# Engineering an antibody Fv against an enterococcal effector binding domain protein

The target is an integron-associated effector binding protein domain-containing protein from Enterococcus, and the sequence used here may represent a single domain of it. The site of interest consists of strands and an adjoining loop, and it mixes charged, polar and nonpolar side chains.

Target sequence: MSFNIEHLDNEVITGKQYKFAIPKTPEDFAEVNNQKLEILPTEKKSIRAIIINDPDESNGTYKYFVEDSEGNRTFTLQTGDYAVFTGPWETLADIDNFIGASYGELYQSPEYEIGGTNNIQLLDFENKKIILKLPAVSK

Starting antibody Fv: VH: EVQLVQSGAEVKKPGESLKISCKGSGYTFTSYQIGWVRQMPGKGLEWMGIILPDVGFTRYSPSFQGQVTISADKSITTAYLQWSSLKASDTAMYYCARYDEDRGLDYWGQGTLVTVSS VL: DIVMTQTPLSSPVTLGQPASISCRSSQSLKEYDGKNLLSWLQQRPGQPPRLLIYDASKRFSGVPDRFSGSGAGTDFTLKISRVEAEDVGVYYCMQYYKVPLTFGGGTKVEIK

The predicted pose of the binder on its target:
């Protein structure tokens, strides 16, 4: 799997925010995915979602921000370079596996290192594609 | 303590411009959005829009989109509401309020009465 | 836009007696994590609004415990257990679940 680098500018997005337990086992991933199925607006063609990880988070949760023009919450995308991965999916478990593989590819890169803990997911429900953008810094 | 202090009452004629202010203190100004709310004489409350002062990001109610400009100067912890050309129907009390995503509009200014008449 | 409907329009109350105000939203205000993004505001005569209750049931700082909020989803209630003279004014519910933020029409509480 290969990736391209894209520079993203600062952007304020609006949306709805959810909190999920950080999964540790395959059963945990399945439980979180069942919860995500209840909230994802799959009637839309596509959405943008952000995984917000706080490395100081001690309560074992992460935030899931789903872009929505009517949402009451805001999130500011950090300016910088991003490693962009594209792939197919059928289930949310496929997305979990794709994310793990993408982080693995970036970790092994001789030119880039992982530049942060948040990730951007463009989910295409109509064509069953994901575009994953992971923060990346040179060297 | 959180305070929002608004500029004083205004008496204007139709067609004139106006910029009213809301100065925040007692909190980190750039960490919260500031909303503007209109109350026409004897009427209820109407949300006009909101600004995130850190970056100048704004959202407007559809009813007020294009009718007013919301802005902020974070160096003096001040938000603004501005009309380029006032109408008599703009006669109202205007409040600023701090927006917290978990509490809503939690602290309010004292209000600025705007009177527009010939 | 989410429509907020308040009843009653006016609530004359004998001093020391309870008051109850209803607010209904045109759609659910419940976030997935269980919060209800509904607040109650008080506007005393000649004063700006002030926050009383947020998250449907949580009292804001400095608000007396005679004020309580309840409800979930689309139906919400503000109660004043014993109305005092300083409680005269107009009470508004407000949703902050979606933009634009919207208010109920208000309920006037007065001493009879």
């Amino acid at each position: 799997m290969s990736f391209n680098i894209e520079h993203l500018d600062n952007e304020v997005i609006t949306g709805k925010q959810y909190k999920f337990a950080i999964p540790k086992t395959p059963e945990d991933f399945a439980e979180v995915n069942n919860q995500k199925l209840e909230i994802l607006p799959t009637e839309k063609k596509s959405i943008r979602a952000i995984i917000i990880n706080d490395p100081d988070e001690s309560n074992g949760t992460y935030k899931y921000f789903v872009e929505d023009s009517e949402g009451n919450r805001t999130f500011t995308l950090q300016t910088g370079d991003y490693a962009v991965f594209t792939g197919p999916w059928e289930t949310l478990a496929d997305i979990d596996n794709f994310i793990g593989a993408s982080y693995g590819e970036l970790y092994q890169s001789p030119e880039y290192e992982i530049g942060g803990t948040n990730n951007i997911q463009l989910l295409d429900f109509e064509n069953k594609k994901i575009i994953l953008k992971l923060p990346a810094v040179s060297k | 303590e959180v305070q929002l202090v608004q500029s004083g009452a205004e008496v204007k004629k139709p067609g004139e411009s106006l910029k009213i202010s809301c100065k925040g203190s007692g909190y980190t100004f750039t960490s919260y959005q500031i909303g503007w709310v209109r109350q026409m004489p004897g009427k209820g409350l109407e949300w006009m829009g909101i600004i995130l002062p850190d970056v100048g990001f704004t959202r407007y109610s559809p009813s007020f989109q294009g009718q007013v400009t919301i802005s902020a100067d974070k160096s003096i912890t001040t938000a603004y509401l501005q009309w380029s050309s006032l109408k008599a129907s703009d006669t109202a009390m205007y409040y600023c309020a701090r927006y917290d995503e978990d509490r809503g509009l939690d602290y309010w200014g004292q209000g600025t009465l705007v009177t527009v008449s010939s | 836009d989410i429509v907020m409907t308040q009843t009653p329009l006016s609530s004359p109350v004998t001093l020391g007696q309870p008051a109850s105000i209803s607010c209904r939203s045109s759609q659910s205000l419940k976030e997935y994590d269980g919060k209800n993004l509904l607040s109650w505001l008080q506007q005393r005569p000649g004063q700006p609004p002030r926050l009383l209750i947020y998250d449907a049931s949580k009292r804001f700082s400095g608000v007396p415990d005679r004020f309580s909020g309840s409800g979930a989803g689309t139906d919400f209630t503000l109660k004043i257990s014993r109305v005092e003279a300083e409680d005269v004014g107009v009470y508004y519910c407000m949703q902050y679940y979606k933009v634009p933020l919207t208010f109920g029409g208000g309920t006037k509480v007065e001493i009879k």

All structures and binding effects described here are predicted by computation, and none has been measured. The prefixes H: and L: mark the antibody's heavy and light chains, while unprefixed residues belong to the target. Numbering is sequential along each chain. Each step modifies the best design so far, called the reference, and is compared with it.

## The light-chain loops near Tyr18 and Lys16

Step 1 combines L:p.Lys30Leu and L:p.Tyr32Asn in CDR-L1 with L:p.Tyr97Leu in CDR-L3. In the starting design, L:Lys30 has no stable target contact, and L:Tyr97 rests against Lys16. L:Tyr32 lies against Tyr18, Gln35, Glu38 and Ile39 and hydrogen-bonds to Glu38.

The prediction is essentially unchanged, so the starting design remains the reference. L:Leu30 also lacks a partner, while L:Asn32 keeps Tyr18 and bonds to the Lys19 backbone. L:Leu97 only grazes Glu70 and Asn72. Elsewhere, L:Lys35 no longer sits near the like-charged Arg73, but L:Lys98 loses its salt bridge to Glu70. Gains and losses may cancel.

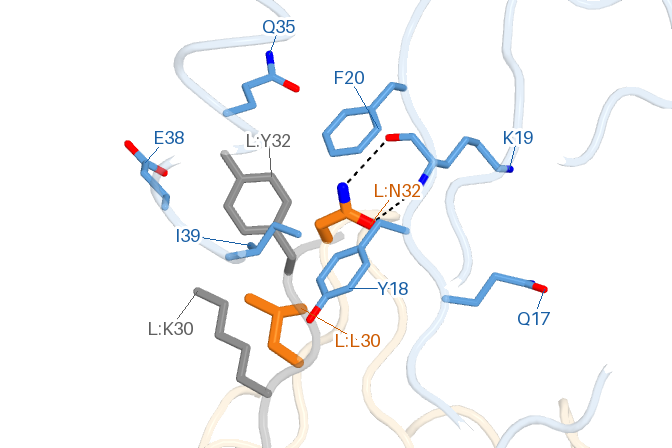
L:p.Tyr32Asn and L:p.Lys30Leu near Tyr18, Lys19 and Glu38, with old side chains gray, new ones orange and target residues blue. Only one of the repeated predictions is pictured each time, with dashes for its possible hydrogen bonds; the text follows the consensus of the predictions, so the two can differ.

## CDR-H2 beside Val12 and Thr14

Step 2 makes the substitution H:p.Arg59Asn. The arginine lies against Thr14 and hydrogen-bonds to the backbone of Ser69 and Gly71.

The variant comes out far behind in the prediction and is dropped. Its complex cannot be modelled reliably, so its contacts are unknown. Asparagine is probably too short to reach from the strand to the loop backbone as arginine does.

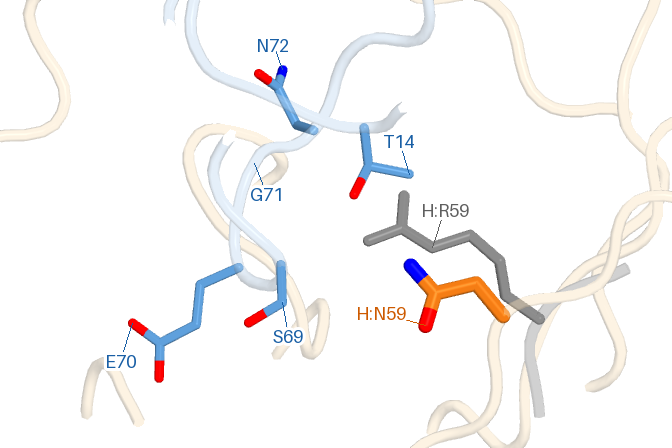
H:p.Arg59Asn with target Thr14, Ser69 and Gly71.

Step 3, H:p.Phe57Tyr, adds a hydroxyl to a ring that contacts Val12 and Thr14.

The calculation strongly disfavors it, and phenylalanine stays. Tyrosine touches the same residues, so the contacts do not explain the loss. One possibility is that the hydroxyl sheds water without finding a hydrogen-bond partner.

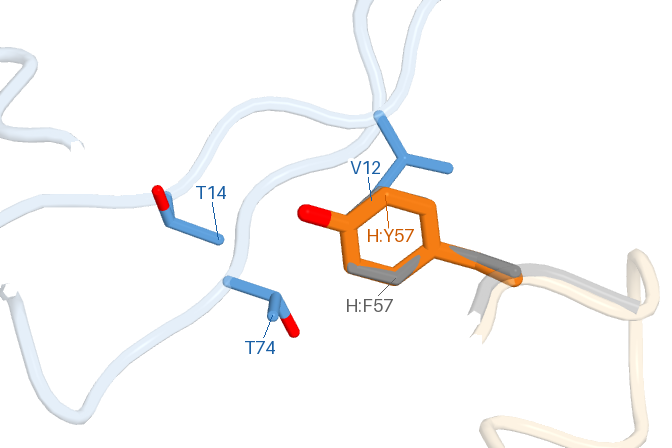
H:p.Phe57Tyr with target Val12, Thr14 and Thr74.

## CDR-L3 against Lys16

Step 4 introduces L:p.Tyr97Lys, replacing the aromatic side chain that rests on Lys16.

The predicted effect is strongly negative, and the reference stands. No trustworthy pose emerges. Plausibly, the substitution removes a flat packing surface while bringing a positive charge close to the target's lysine.

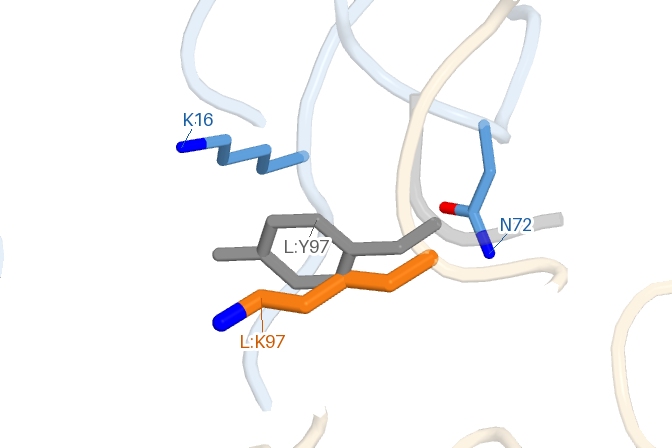
L:p.Tyr97Lys with target Lys16 and Asn72.

## Within CDR-H2

Step 5, H:p.Leu52Ala, shortens a side chain that has no persistent contact with the target.

The modelled interaction gets much weaker, so leucine is retained. Alanine makes no stable contact either, although H:Val55 now touches Val12. Direct contacts cannot account for the result. Leucine may support the shape of the loop that presents H:Phe57 and H:Arg59.

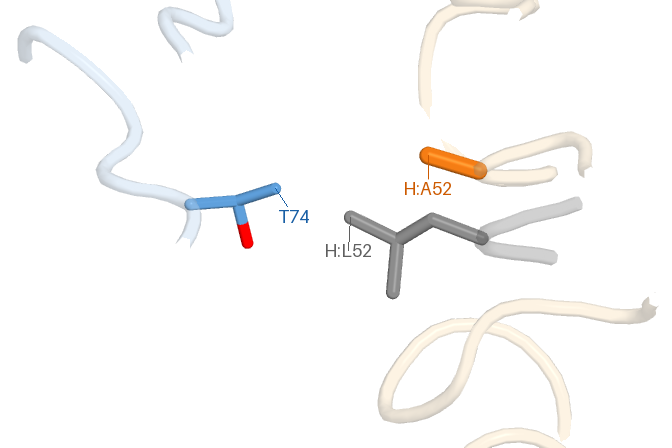
H:p.Leu52Ala with target Thr74.

## Around Asn72 and the Lys19 backbone

Step 6 combines H:p.Gln33Glu, L:p.Tyr32Asn and L:p.Val99Met. H:Gln33, in CDR-H1, only brushes Thr74. L:Tyr32 covers the patch around Tyr18 and Glu38, and L:Val99, in CDR-L3, shares a backbone-to-backbone hydrogen bond with Glu70.

This design comes out ahead in the prediction and becomes the reference. H:Glu33 still only brushes Thr74, L:Asn32 contacts Tyr18 and bonds to the Lys19 backbone, and L:Met99 keeps the Glu70 bond while reaching Asn72. Around Lys16, L:Glu31 gains a salt bridge, the L:Tyr97 backbone gains a hydrogen bond, and the like charge of L:Lys98 is no longer close. Hydrogen bonds from H:Arg59 to Ser69 and from H:Glu101 to the Thr74 side chain disappear.

Better charge pairing at Lys16 may contribute, but no single substitution can take the credit. L:p.Tyr32Asn also appears in step 1, where different companions give no net gain.

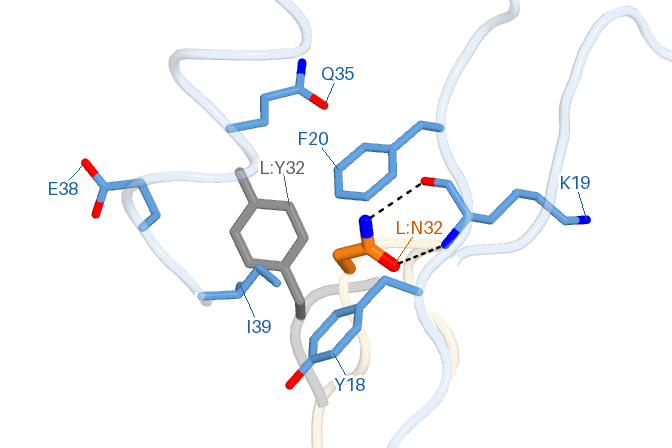
L:p.Tyr32Asn with target Tyr18, Lys19, Gln35, Glu38 and Ile39.

Step 7 applies L:p.Met99Leu to the methionine that bonds to the Glu70 backbone and lies against Asn72.

The change is computed to be unfavorable, and methionine stays. Leucine preserves the backbone bond but leans on Glu70 instead of Asn72. A flexible, unbranched side chain may fit this loop better, though the contacts do not settle the matter.

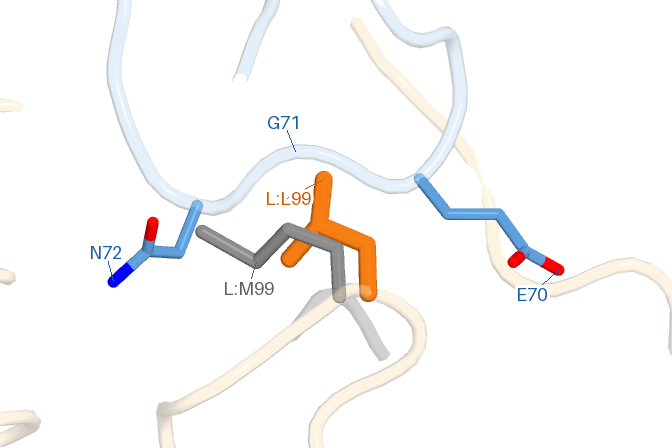
L:p.Met99Leu with target Glu70, Gly71 and Asn72.

Step 8 tests H:p.Tyr99His in CDR-H3, where the tyrosine hydrogen-bonds to the Asn72 backbone.

Histidine comes out behind in the prediction and is not kept. It has no stable target contact, probably because it cannot reach as far as the tyrosine hydroxyl. The bridge from L:Glu31 to Lys16 also goes. New contacts of H:Val55 with Val12, H:Arg59 with Ser69 and L:Tyr97 with Asn72 apparently fail to compensate.

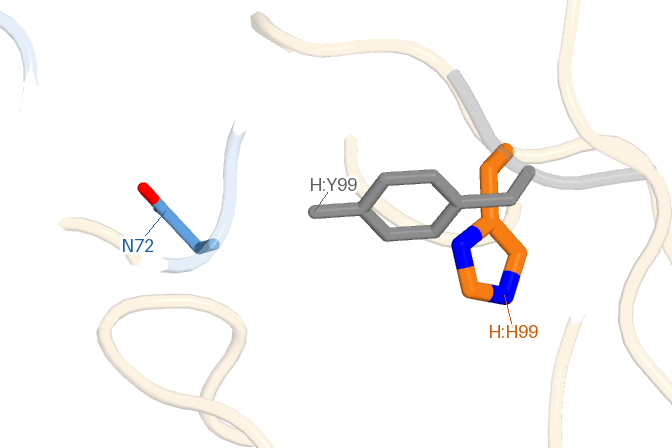
H:p.Tyr99His with target Asn72.

Step 9, L:p.Asn32Val, replaces the amide that touches Tyr18 and bonds to the Lys19 backbone.

The modelled interaction gets weaker, so asparagine remains. Valine contacts Tyr18, Gln35 and Ile39, but its side chain cannot hydrogen-bond, and neighboring L:Glu31 loses its salt bridge to Arg73. Both tyrosine and asparagine find a polar partner here, which suggests that nonpolar packing alone is a poor replacement.

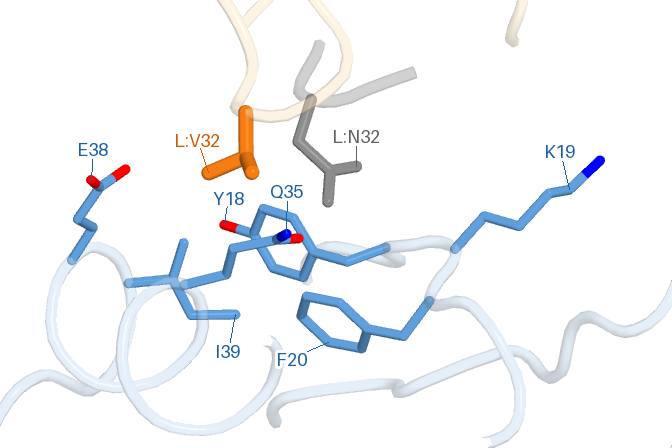
L:p.Asn32Val with target Tyr18, Lys19, Gln35 and Ile39.

## The acidic loop at Asp68 and Glu70

Step 10 makes L:p.Lys98Arg in CDR-L3, where lysine forms a salt bridge with Glu70.

The calculation favors the substitution, and it enters the reference. Arginine forms salt bridges with both Asp68 and Glu70 and also lies against Glu70. Since the charge is the same, the benefit probably comes from the longer reach and broader guanidinium group.

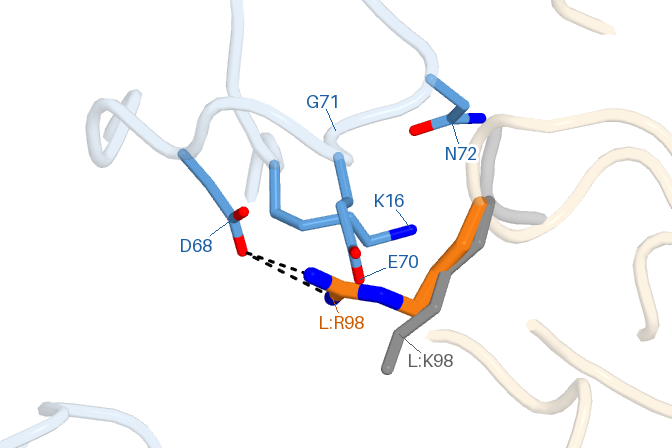
L:p.Lys98Arg with target Lys16, Asp68 and Glu70.

## The Val12 patch and the interface rim

Step 11 joins the reversion H:p.Glu33Gln with H:p.Phe57Ile and, in CDR-L1, L:p.Lys35Thr. Beforehand, H:Glu33 grazes Thr74, H:Phe57 contacts Val12 and Thr14, and L:Lys35 has no stable partner.

The predicted effect is positive, and all three are carried forward. H:Gln33 remains marginal, and L:Thr35 makes no steady contact. H:Ile57 touches only Val12, where H:Val55 joins it. H:Glu101 regains its bond to the Thr74 side chain, and L:Asn32 settles against Lys19. Aliphatic packing may suit Val12, but this step cannot separate the individual contributions.

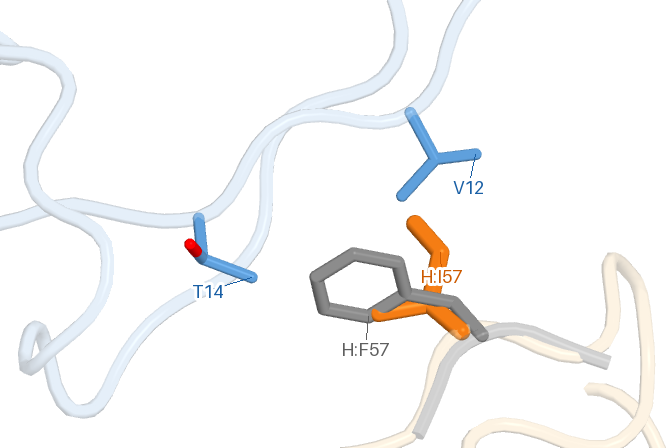
H:p.Phe57Ile with target Val12 and Thr14, the old binder superimposed on the new pose.

## CDR-H3 at Asn72 and Arg73

Step 12, H:p.Tyr99Gln, again replaces the tyrosine that bonds to the Asn72 backbone.

It is computed to be highly unfavorable, and the reference is kept. Glutamine makes no lasting contact. H:Arg59 also trades its Thr14 packing and Gly71 bond for a hydrogen bond to Thr14. Together with histidine in step 8, this suggests that polarity is insufficient without tyrosine's reach and rigidity.

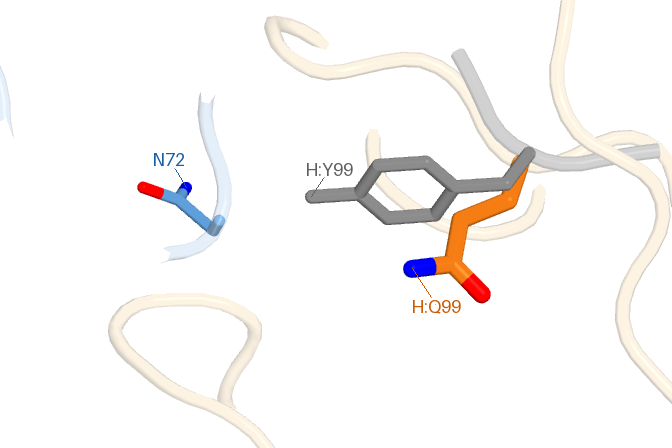
H:p.Tyr99Gln with target Asn72.

Step 13 reverses a charge with H:p.Asp102Lys. The aspartate forms a salt bridge with Arg73.

The variant comes out about level in the prediction, and aspartate stays. Lysine has no stable contact, and H:Glu101 loses its bond to the Thr74 side chain. The lost bridge may be dispensable because H:Glu101 and L:Glu31 still pair with Arg73.

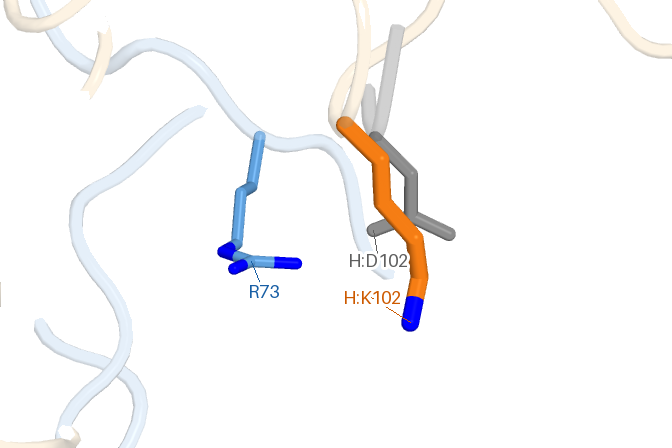
H:p.Asp102Lys with target Arg73.

## CDR-L1 between Lys16 and Arg73

Step 14 introduces L:p.Glu31Trp at a glutamate that forms salt bridges with both Lys16 and Arg73.

The modelled interaction gets far weaker, and the substitution is discarded. Tryptophan lies along Lys16, Gln17 and Tyr18 and bonds to the Gln17 backbone. However, the salt bridges vanish, and L:Tyr97 loses its packing and hydrogen bond with Lys16. The bulky ring probably displaces these contacts while leaving the basic patch less well compensated.

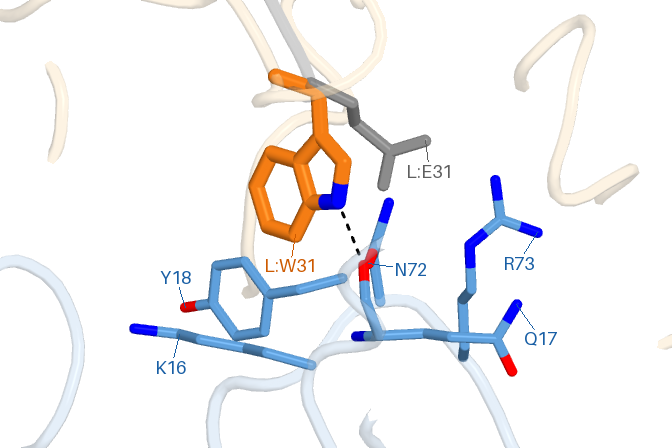
L:p.Glu31Trp with target Lys16, Gln17, Tyr18 and Arg73.

## The interface as a whole

The best design is the reference from step 11, which comes out far ahead of the start in the prediction and has a confidently modelled interface. It carries H:p.Phe57Ile, L:p.Tyr32Asn, L:p.Lys35Thr, L:p.Lys98Arg and L:p.Val99Met.

Final antibody Fv: VH: EVQLVQSGAEVKKPGESLKISCKGSGYTFTSYQIGWVRQMPGKGLEWMGIILPDVGITRYSPSFQGQVTISADKSITTAYLQWSSLKASDTAMYYCARYDEDRGLDYWGQGTLVTVSS VL: DIVMTQTPLSSPVTLGQPASISCRSSQSLKENDGTNLLSWLQQRPGQPPRLLIYDASKRFSGVPDRFSGSGAGTDFTLKISRVEAEDVGVYYCMQYYRMPLTFGGGTKVEIK

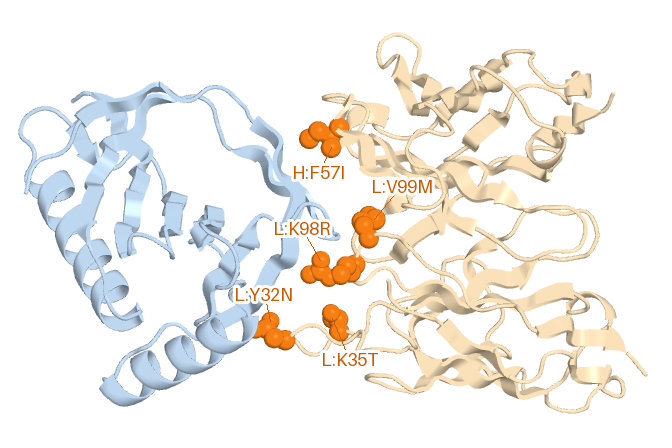
The whole final complex, with the target pale blue, the binder pale orange and side chains that differ from the start as orange spheres.

The predictions favor charges that each serve a pair of target residues: acidic L:Glu31 between Lys16 and Arg73, and basic L:Arg98 across Asp68 and Glu70. H:Glu101 also engages Arg73, whereas the charge of H:Asp102 appears optional.

They also favor side chains that reach the target backbone, namely long H:Arg59 to Gly71, rigid H:Tyr99 to Asn72 and small, polar L:Asn32 to Lys19. Packing comes from aromatic L:Tyr97 on Lys16, flexible L:Met99 (now against Glu70), and nonpolar H:Val55 and H:Ile57 on Val12.

The calculations argue against shortening H:Arg59 or H:Tyr99, adding a ring hydroxyl beside Val12, placing lysine against Lys16, or trading the polar contacts of CDR-L1 for hydrophobic ones. They also favor keeping the bulk of H:Leu52, even though it makes no steady contact with the target.